Recognition of a bacterial thioredoxin by a nanobody

The target was a thioredoxin from Gammaproteobacteria, one of a family of small proteins that reduce disulfide bonds.

Target sequence: MMKQLTSADSLDELLSQHKFSLLYFTASWCGPCKSMSPVVEGLSGMMNGRFNTIKVDVDQVPTSAADYGIRSVPTLMLVKNGEIIDQRVGGVPPQQLMQWLEQLT

Starting binder, a nanobody of 125 residues: QVQLVESGGGSVQAGGSLRLSCAASGKTSSIFMQGWFRQAPGKEREGVAALLVSSGSTYYADSVKGRFTVSLDNAKNTVYLQMNSLKPEDTALYYCAALTSDSSGASGFFSNTYWGQGTQVTVSA

Folding the sequences together gives this model.
Amino acid sequence: MMKQLTSADSLDELLSQHKFSLLYFTASWCGPCKSMSPVVEGLSGMMNGRFNTIKVDVDQVPTSAADYGIRSVPTLMLVKNGEIIDQRVGGVPPQQLMQWLEQLT
Amino acid sequence: QVQLVESGGGSVQAGGSLRLSCAASGKTSSIFMQGWFRQAPGKEREGVAALLVSSGSTYYADSVKGRFTVSLDNAKNTVYLQMNSLKPEDTALYYCAALTSDSSGASGFFSNTYWGQGTQVTVSA
Repeated sequence: MMKQLTSADSLDELLSQHKFSLLYFTASWCGPCKSMSPVVEGLSGMMNGRFNTIKVDVDQVPTSAADYGIRSVPTLMLVKNGEIIDQRVGGVPPQQLMQWLEQLT
Repeated sequence: QVQLVESGGGSVQAGGSLRLSCAASGKTSSIFMQGWFRQAPGKEREGVAALLVSSGSTYYADSVKGRFTVSLDNAKNTVYLQMNSLKPEDTALYYCAALTSDSSGASGFFSNTYWGQGTQVTVSA
């Protein structure tokens, strides 16, 4: 299940609710995100119970993007117990993305 | 070019069982992951169970663990969802989904998510 972060949400609180969280930084103007977002959604749903996915639109919640040092989209960050343990910048092929998530969660 | 056709939905009383089938056709060799989603009226679609084709690893939503089992028959290109100990809250339209990738493509980015038409499961108290 992929939740879209809003300015009313506490990202720290959401990250504390799950052992693993996947942060997906995106924007409406992001060309590669158009093909990647359906894959992230599908993997998030199919791997239900392994990690919680939070979608962050960098224009709608710019403070969260700034806090994580996001300089380009798409960017994926894997968080374990509140700490970033890995990240992928740019578009990621679907099988590579699945393998990355399965290996680290 | 993958088509998914679900079957096996229906009505049962609480405590009953159903088995859903999802037959895949077309370029089925490109499928690397298959699974089941469901959507109840007024709710968002949620993942239920899934299977990684290469390893046979399975994933389940917490709400169905121990009651539902996903499996794959490679010879028939068919994924099953065995649903036991059904509850009224399991009532939903159940969708089969497949994730595909072109493993030989230079970009590695040709991926598609394919969905079936859905099959209704209704569990009465």

The site comprised a largely helical stretch of the target from Lys34 to Arg50 and a neighboring loop and helix from Gly91 to Glu102. It offered nonpolar methionines, prolines, valines and a leucine, among polar and charged residues. Numbering runs sequentially along each chain and follows no antibody scheme.

All structures were computed, and every verdict on binding is a prediction drawn from a modeled interface rather than a measurement. Each step made substitutions in the parent, the best binder up to that point.

Step 1. Relative to the parent, Met33→Phe, Asn112→Glu and Thr113→Leu were predicted to improve binding. In CDR1, Met33 had rested on target Met46, whereas the phenylalanine also reached target Leu43 and Met47. In CDR3, Thr113 had only grazed target Pro38, while the leucine lay against target Glu41 and Gly42. Glu112 made little contact. Broader nonpolar packing plausibly outweighed a lost hydrogen bond between binder Ser57 and target Glu102. The variant became the parent.

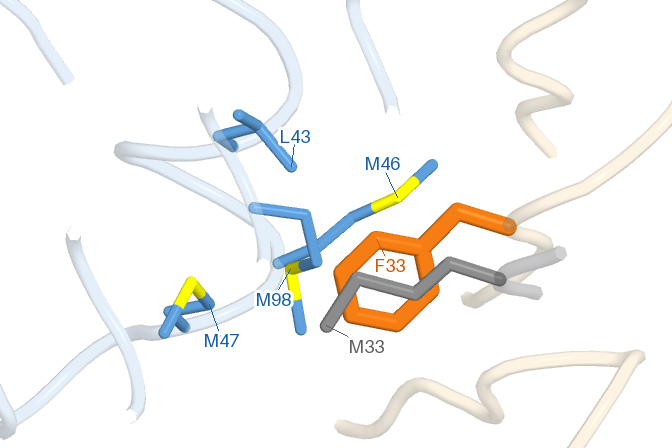
Met33→Phe with target Leu43, Met46, Met47 and Met98, showing the old side chain in gray, the new one in orange and target residues in blue. Throughout, dashed lines are the polar contacts of just the one model drawn; the description keeps to bonds found in a majority of the models.

Step 2. The Leu52→Val, Val53→Ala, Ser111→Ala variant was a stronger predicted binder than the parent. Val52 in CDR2 kept the leucine's contact with target Met98, and position 53 remained without a steady partner. Ser111 had brushed several target residues, but the alanine settled on target Pro94, whose nonpolar ring may suit a methyl group better than a hydroxyl. Binder Phe32 also gained packing on target Gln95 and Met98. All three substitutions were carried forward.

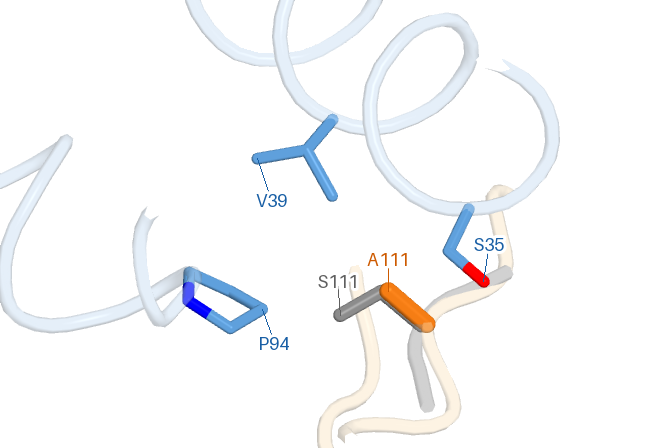
Ser111→Ala with target Ser35, Val39 and Pro94.

Step 3. Variant Phe32→Leu, Gly35→Phe, Phe109→Tyr behaved in the model as a severely compromised binder. No reliable complex emerged. In the parent, Phe32 had covered target Pro94, Gln95 and Met98, and Phe109 had lain on target Pro93 and Pro94. Altering both rings may have weakened that packing, and a bulky residue in place of Gly35, close to target Met46, may have caused crowding. The parent was kept.

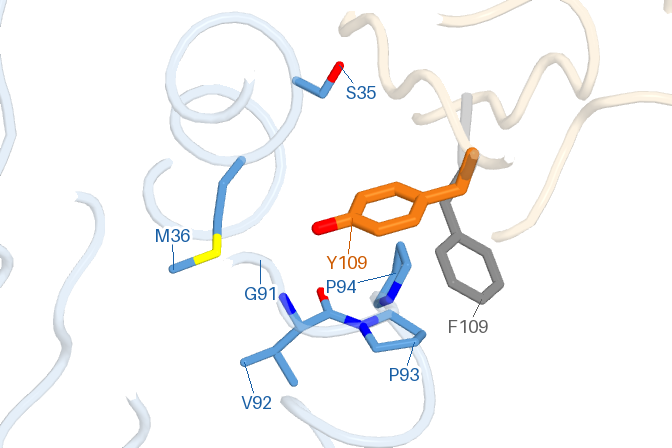
Phe109→Tyr with target Ser35, Met36 and Gly91 through Pro94.

Step 4. With Ala97→Ser, Leu99→Ile and Phe109→His in CDR3, predicted affinity fell far below the parent's. Position 97 still only skimmed target Met46. Ile99 retained the leucine's contacts with target Gly42, Leu43 and Met46 and added target Val39. His109 kept target Pro93 but lost Pro94. The smaller, more polar ring may have suited the prolines poorly, although an effect of isoleucine's different branching could not be excluded. The variant was dropped.

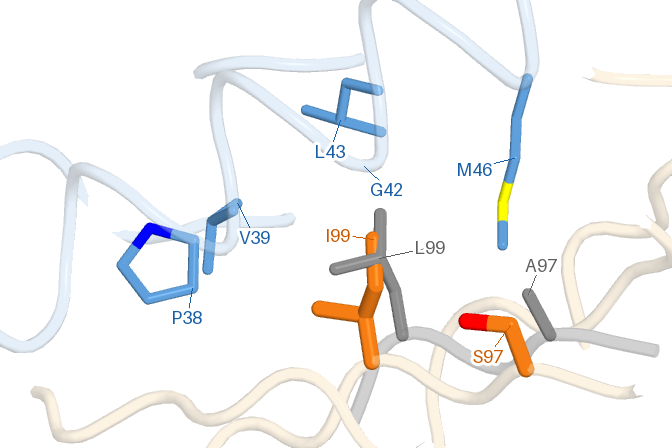
Leu99→Ile and Ala97→Ser with target Pro38, Val39, Gly42, Leu43 and Met46.

Step 5. Were the binder to take on Ser103→Tyr, Ser107→Asp and Phe110→Asp, the predicted result would be better binding. None of these CDR3 positions had touched the target steadily, and afterward only Asp110 grazed target Ser35. The differences lay elsewhere: binder Phe32 gained target Leu43, Val52 gained target Met46, and Phe33 exchanged target Met47 and Met98 for Gly42. Direct contacts did not explain the improvement, which may have reflected a reseating of the loop. This variant became the parent.

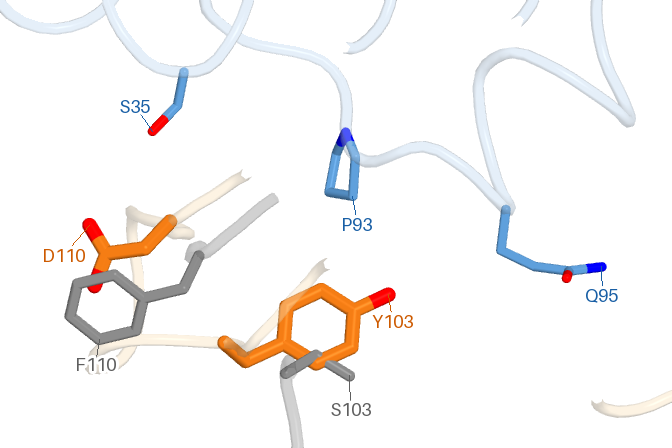
Ser103→Tyr and Phe110→Asp with target Ser35, Pro93 and Gln95.

Step 6. Relative to the new parent, Tyr59→Ser, Leu99→Asp and Leu113→Met were expected to bind far worse. The variant had no dependable pose. Tyr59 in CDR2 had spanned target Met46, Met47 and Met98 and hydrogen-bonded to target Glu102, a reach that serine lacks. Aspartate put a charge where Leu99 had met target Pro38, Val39 and Pro94, and Met113 replaced the leucine on target Glu41 and Gly42. The first two changes seemed the likelier causes, and none was retained.

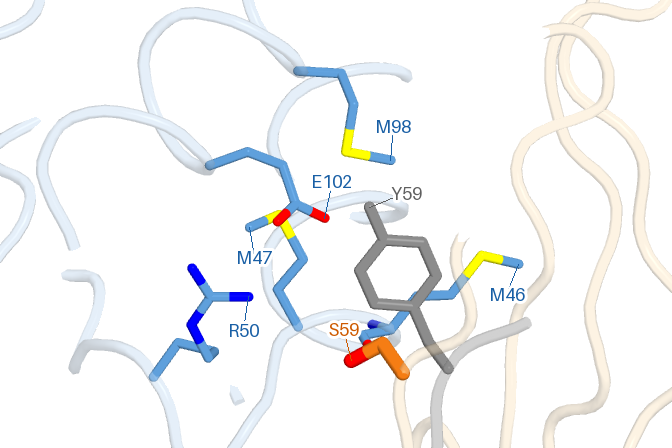
Tyr59→Ser with target Met46, Met47, Arg50, Met98 and Glu102.

Step 7. The Phe32→Tyr, Leu99→Gln, Glu112→Gln variant was a much weaker predicted binder than the parent. It too could not be placed with confidence. Glu112 had been peripheral, but Phe32 had packed against target Leu43, Pro94, Gln95 and Met98, and Leu99 had occupied a nonpolar patch. Burying a hydroxyl or an amide without a partner costs hydration energy, which may explain the loss. The parent stood.

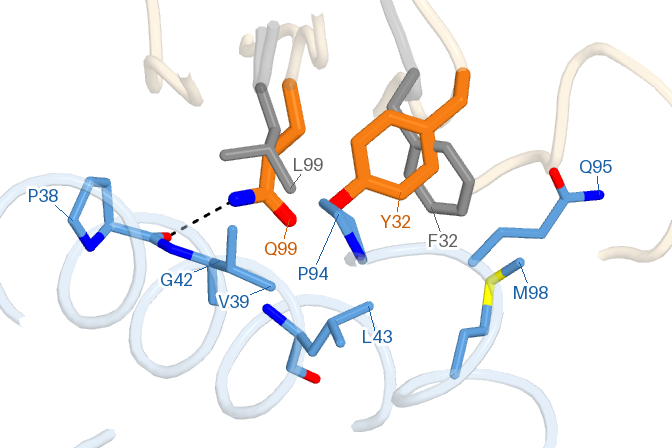
Phe32→Tyr and Leu99→Gln with target Pro38, Val39, Leu43, Pro94 and Met98.

Step 8. Variant Phe33→Trp, Asp110→Glu, Glu112→His was modeled as a compromised binder. Positions 110 and 112 remained at the fringe, near target Ser35 and Pro38 respectively. Trp33 kept target Gly42 and Met46 but lost Leu43, as did the neighboring binder Phe32. The larger ring perhaps fitted less closely against the helix. The variant was set aside.

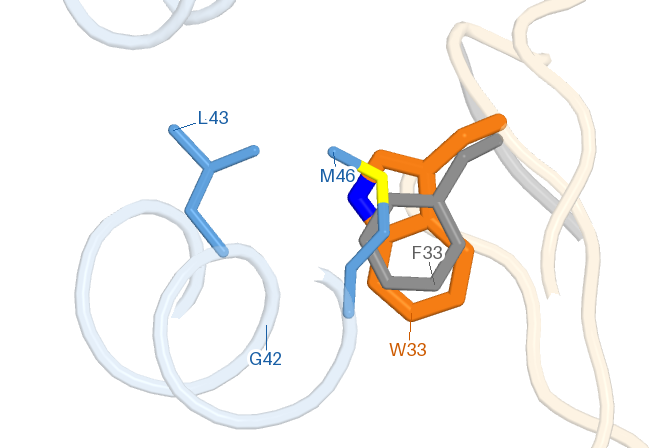
Phe33→Trp with target Gly42, Leu43 and Met46.

Step 9. With Ser54→Asn, Leu99→Ile and Phe109→Tyr, computed affinity dropped sharply. Position 54 lost a faint contact with target Gln95. Ile99 faced target Val39, Gly42, Leu43 and Met46, leaving Pro38 and Pro94. In this parent, Phe109 had packed on target Ser35, Val39 and Gly91 through Pro94, with a backbone hydrogen bond to Ser35; tyrosine kept only the two prolines. Either the added hydroxyl or the isoleucine may have unseated CDR3. The parent was retained.

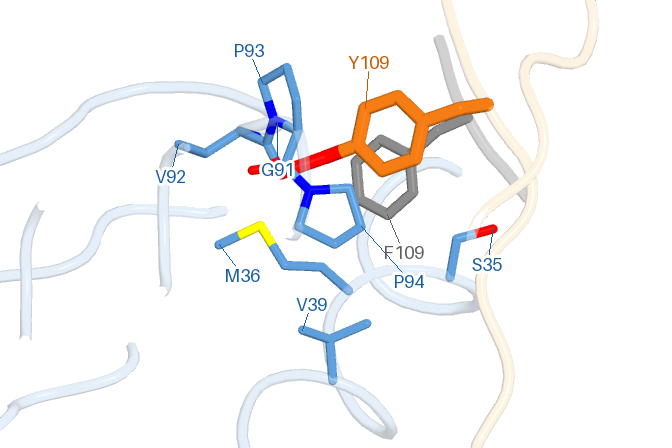
Phe109→Tyr with target Ser35, Val39 and Gly91 through Pro94.

Step 10. Were the binder to take on Phe33→Met, Ala50→Val and Val52→Pro, a large loss of binding would be expected. Met33 traded target Gly42 for Met98, Val50 stayed on target Met46, and Pro52 held target Met98 but lost Met46. Hydrogen bonds from the backbone of framework Gly47 to target Asn48 and from binder Tyr59 to target Glu102 disappeared, although Tyr59 found the backbone of target Asn48. Proline may have distorted CDR2. Nothing was carried forward.

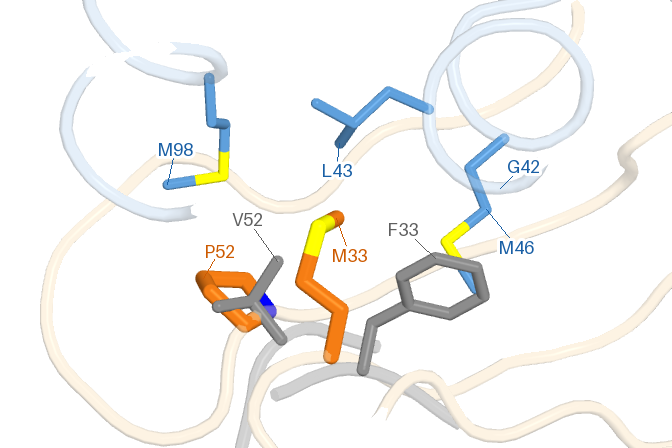
Phe33→Met and Val52→Pro with target Gly42, Leu43, Met46 and Met98.

Step 11. Relative to the parent, Phe33→Met, Thr100→Val and Ala106→Gly were predicted to weaken binding. Positions 100 and 106 had no steady target contact before or after. Met33 touched target Met46 and Met98 but gave up Gly42 and Leu43, while binder Val52 and Tyr59 both lost target Met46. The result suggested that a rigid ring at position 33 supported the surrounding packing better than a flexible chain. The parent was kept.

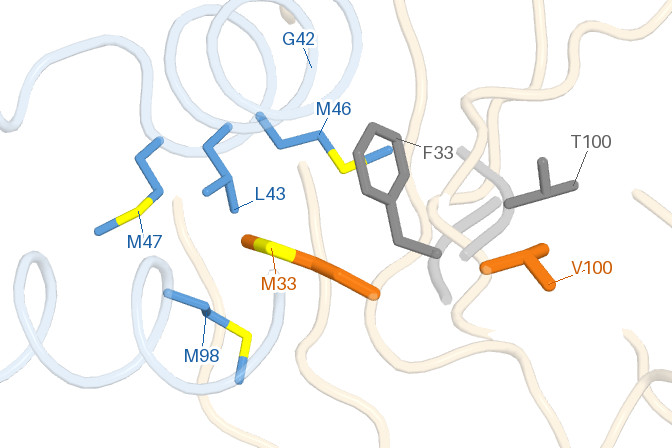
Phe33→Met and Thr100→Val with target Gly42, Leu43, Met46, Met47 and Met98.

Step 12. The Val52→Ile, Tyr59→Trp, Glu112→Tyr variant was a weaker binder than the parent in the model. Ile52 preserved the contacts with target Met46 and Met98, and Tyr112 merely brushed target Pro38. Trp59 packed on target Met46 and Met47 and hydrogen-bonded to the Met46 backbone, but lost target Met98 and Glu102. That exchange apparently did not compensate for the tyrosine's interactions, and the variant was dropped.

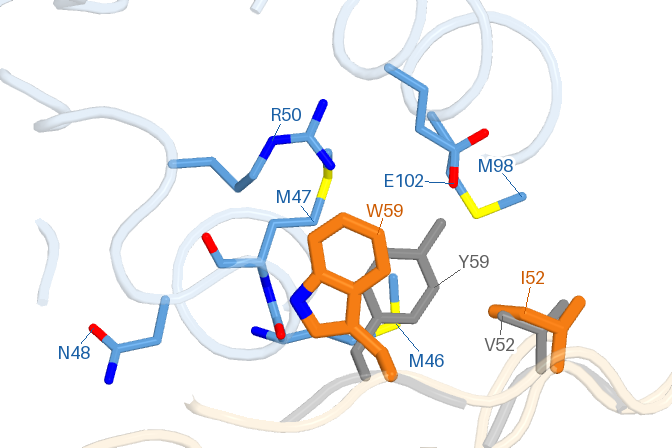
Tyr59→Trp and Val52→Ile with target Met46, Met47, Met98 and Glu102.

Step 13. Variant Val52→Ala, Tyr59→His, Tyr103→Pro behaved computationally as a badly compromised binder. His59 hydrogen-bonded to target Arg50 and Glu102, yet no longer packed on target Met46 or Met98. Ala52 also lost target Met46, and position 103 stayed out of steady contact. Polar bonds seemingly could not replace coverage of the methionines, though the proline might also have altered CDR3. The parent stood.

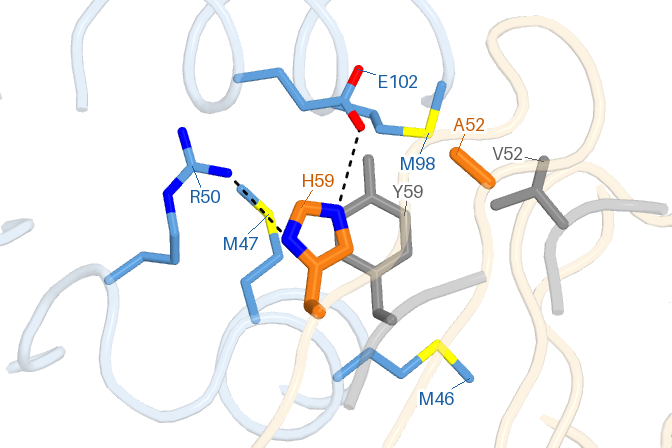
Tyr59→His and Val52→Ala with target Met46, Met47, Arg50, Met98 and Glu102.

Step 14. With Phe32→Val, Tyr59→Ala and Asp110→Glu, predicted affinity decreased greatly. Val32 reached target Pro94 but no longer Leu43, Gln95 or Met98. Ala59 only grazed target Met46 and could form no side-chain hydrogen bond, while position 110 remained marginal. Removing both aromatic rings probably left much of the nonpolar site uncovered. The variant was discarded.

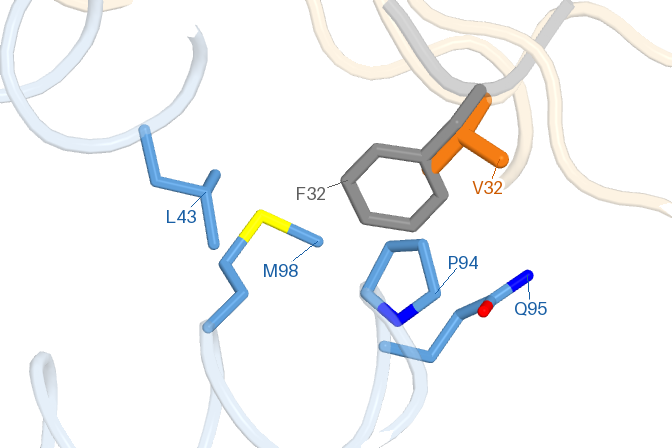
Phe32→Val with target Leu43, Pro94, Gln95 and Met98.

Step 15. Were the binder to take on Leu99→Lys, Ser101→Phe and Leu113→Trp, the expected result would be a severe loss of binding. The model yielded no credible arrangement. Lysine brought a charge to the leucine's nonpolar patch. Large rings replaced Ser101, which had rested on target Pro94, and Leu113, which had lain close against the helix at target Gly42. Charge burial and crowding were both plausible causes, and the parent was retained.

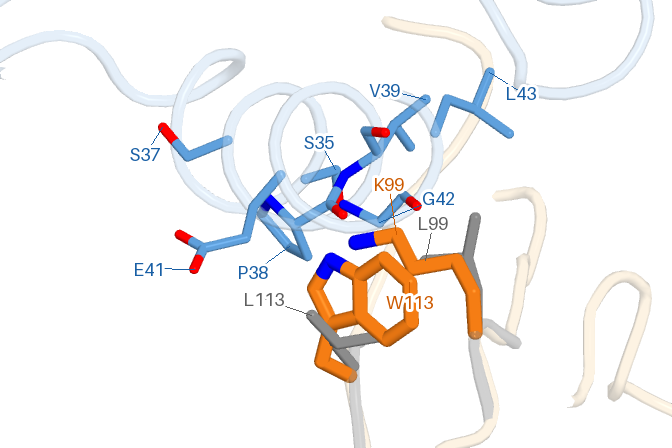
Leu99→Lys and Leu113→Trp, laid onto the parent's pose, with target Pro38, Val39, Glu41, Gly42 and Leu43.

Step 16. Relative to the parent, Phe33→Met, Tyr103→Asp and Phe109→Gly were computed to bind worse. The pose shifted. Gly109 kept only a slight contact with target Ser35, Met33 again lost target Gly42 and Leu43, and Asp103 had no steady partner. Removing the ring at 109 accompanied a milder loss than in steps 4 and 9, hinting that Ile99 or a misfitting polar ring had added to the damage there. The variant was not kept.

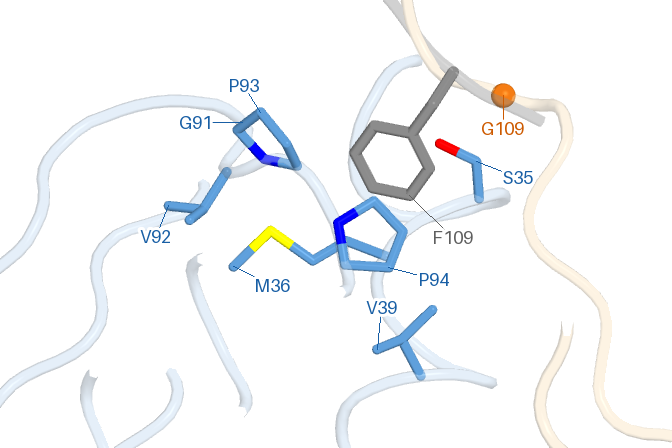
Phe109→Gly with target Ser35, Val39 and Gly91 through Pro94.

Step 17. The Phe33→Ile, Tyr59→Arg, Leu113→Val variant was a far weaker predicted binder than the parent. Arg59 formed a salt bridge with target Glu102, but approached the like charge of target Arg50 and abandoned the methionines. Ile33 lost target Gly42 and Leu43, and the shorter Val113 lost target Glu41 and Gly42. Repulsion and reduced packing probably outweighed the ion pair. The parent was kept.

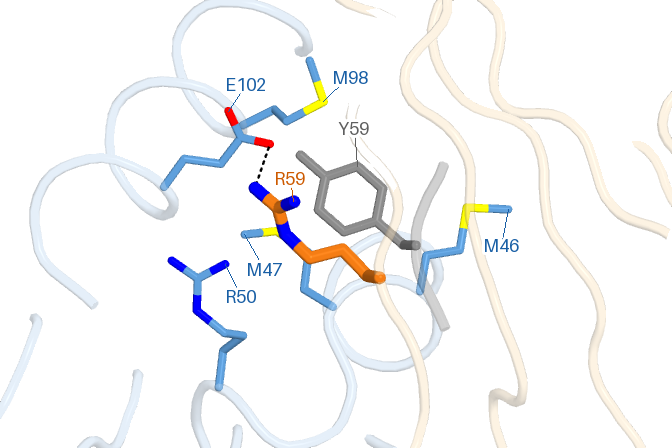
Tyr59→Arg with target Met46, Met47, Arg50, Met98 and Glu102.

The best design overall was that of step 5, which also carried the substitutions of steps 1 and 2. It was predicted to bind far better than the starting nanobody, with a confidently modeled interface.

Final sequence: QVQLVESGGGSVQAGGSLRLSCAASGKTSSIFFQGWFRQAPGKEREGVAALVASSGSTYYADSVKGRFTVSLDNAKNTVYLQMNSLKPEDTALYYCAALTSDYSGADGFDAELYWGQGTQVTVSA

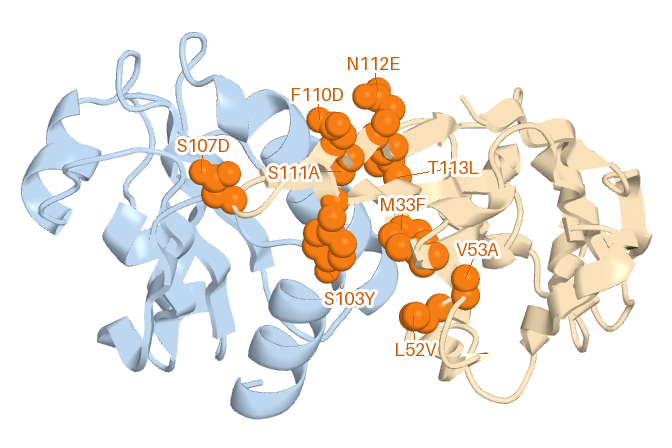
The final complex, with the target in pale blue, the binder in pale orange and side chains that differ from the start as orange spheres.

No substitution was tested alone, so preferences at single positions remained inferences. The predictions favored close nonpolar packing across the site: binder Phe32 between target Leu43 and the Pro94 to Met98 region, Phe33 on target Gly42, Leu43 and Met46, and Phe109 over target Val39 and Gly91 through Pro94. They favored leucine at binder position 99, against target Pro38, Val39 and Pro94, and at 113, against target Glu41 and Gly42. Tyrosine suited binder position 59, where it both covered the methionines and hydrogen-bonded to target Glu102. Compact side chains served at binder positions 50, 52, 101 and 111, and the backbones of binder Gly47, Phe109 and Ala111 supplied further hydrogen bonds.

The predictions disfavored variants with polar, charged or differently branched residues at binder position 99, resized or more polar replacements for the three phenylalanines, or proline at 52. They also disfavored trading the packing of Tyr59 for hydrogen bonds or a salt bridge. Charged residues were accommodated away from the packed center, at binder positions 107, 110 and 112.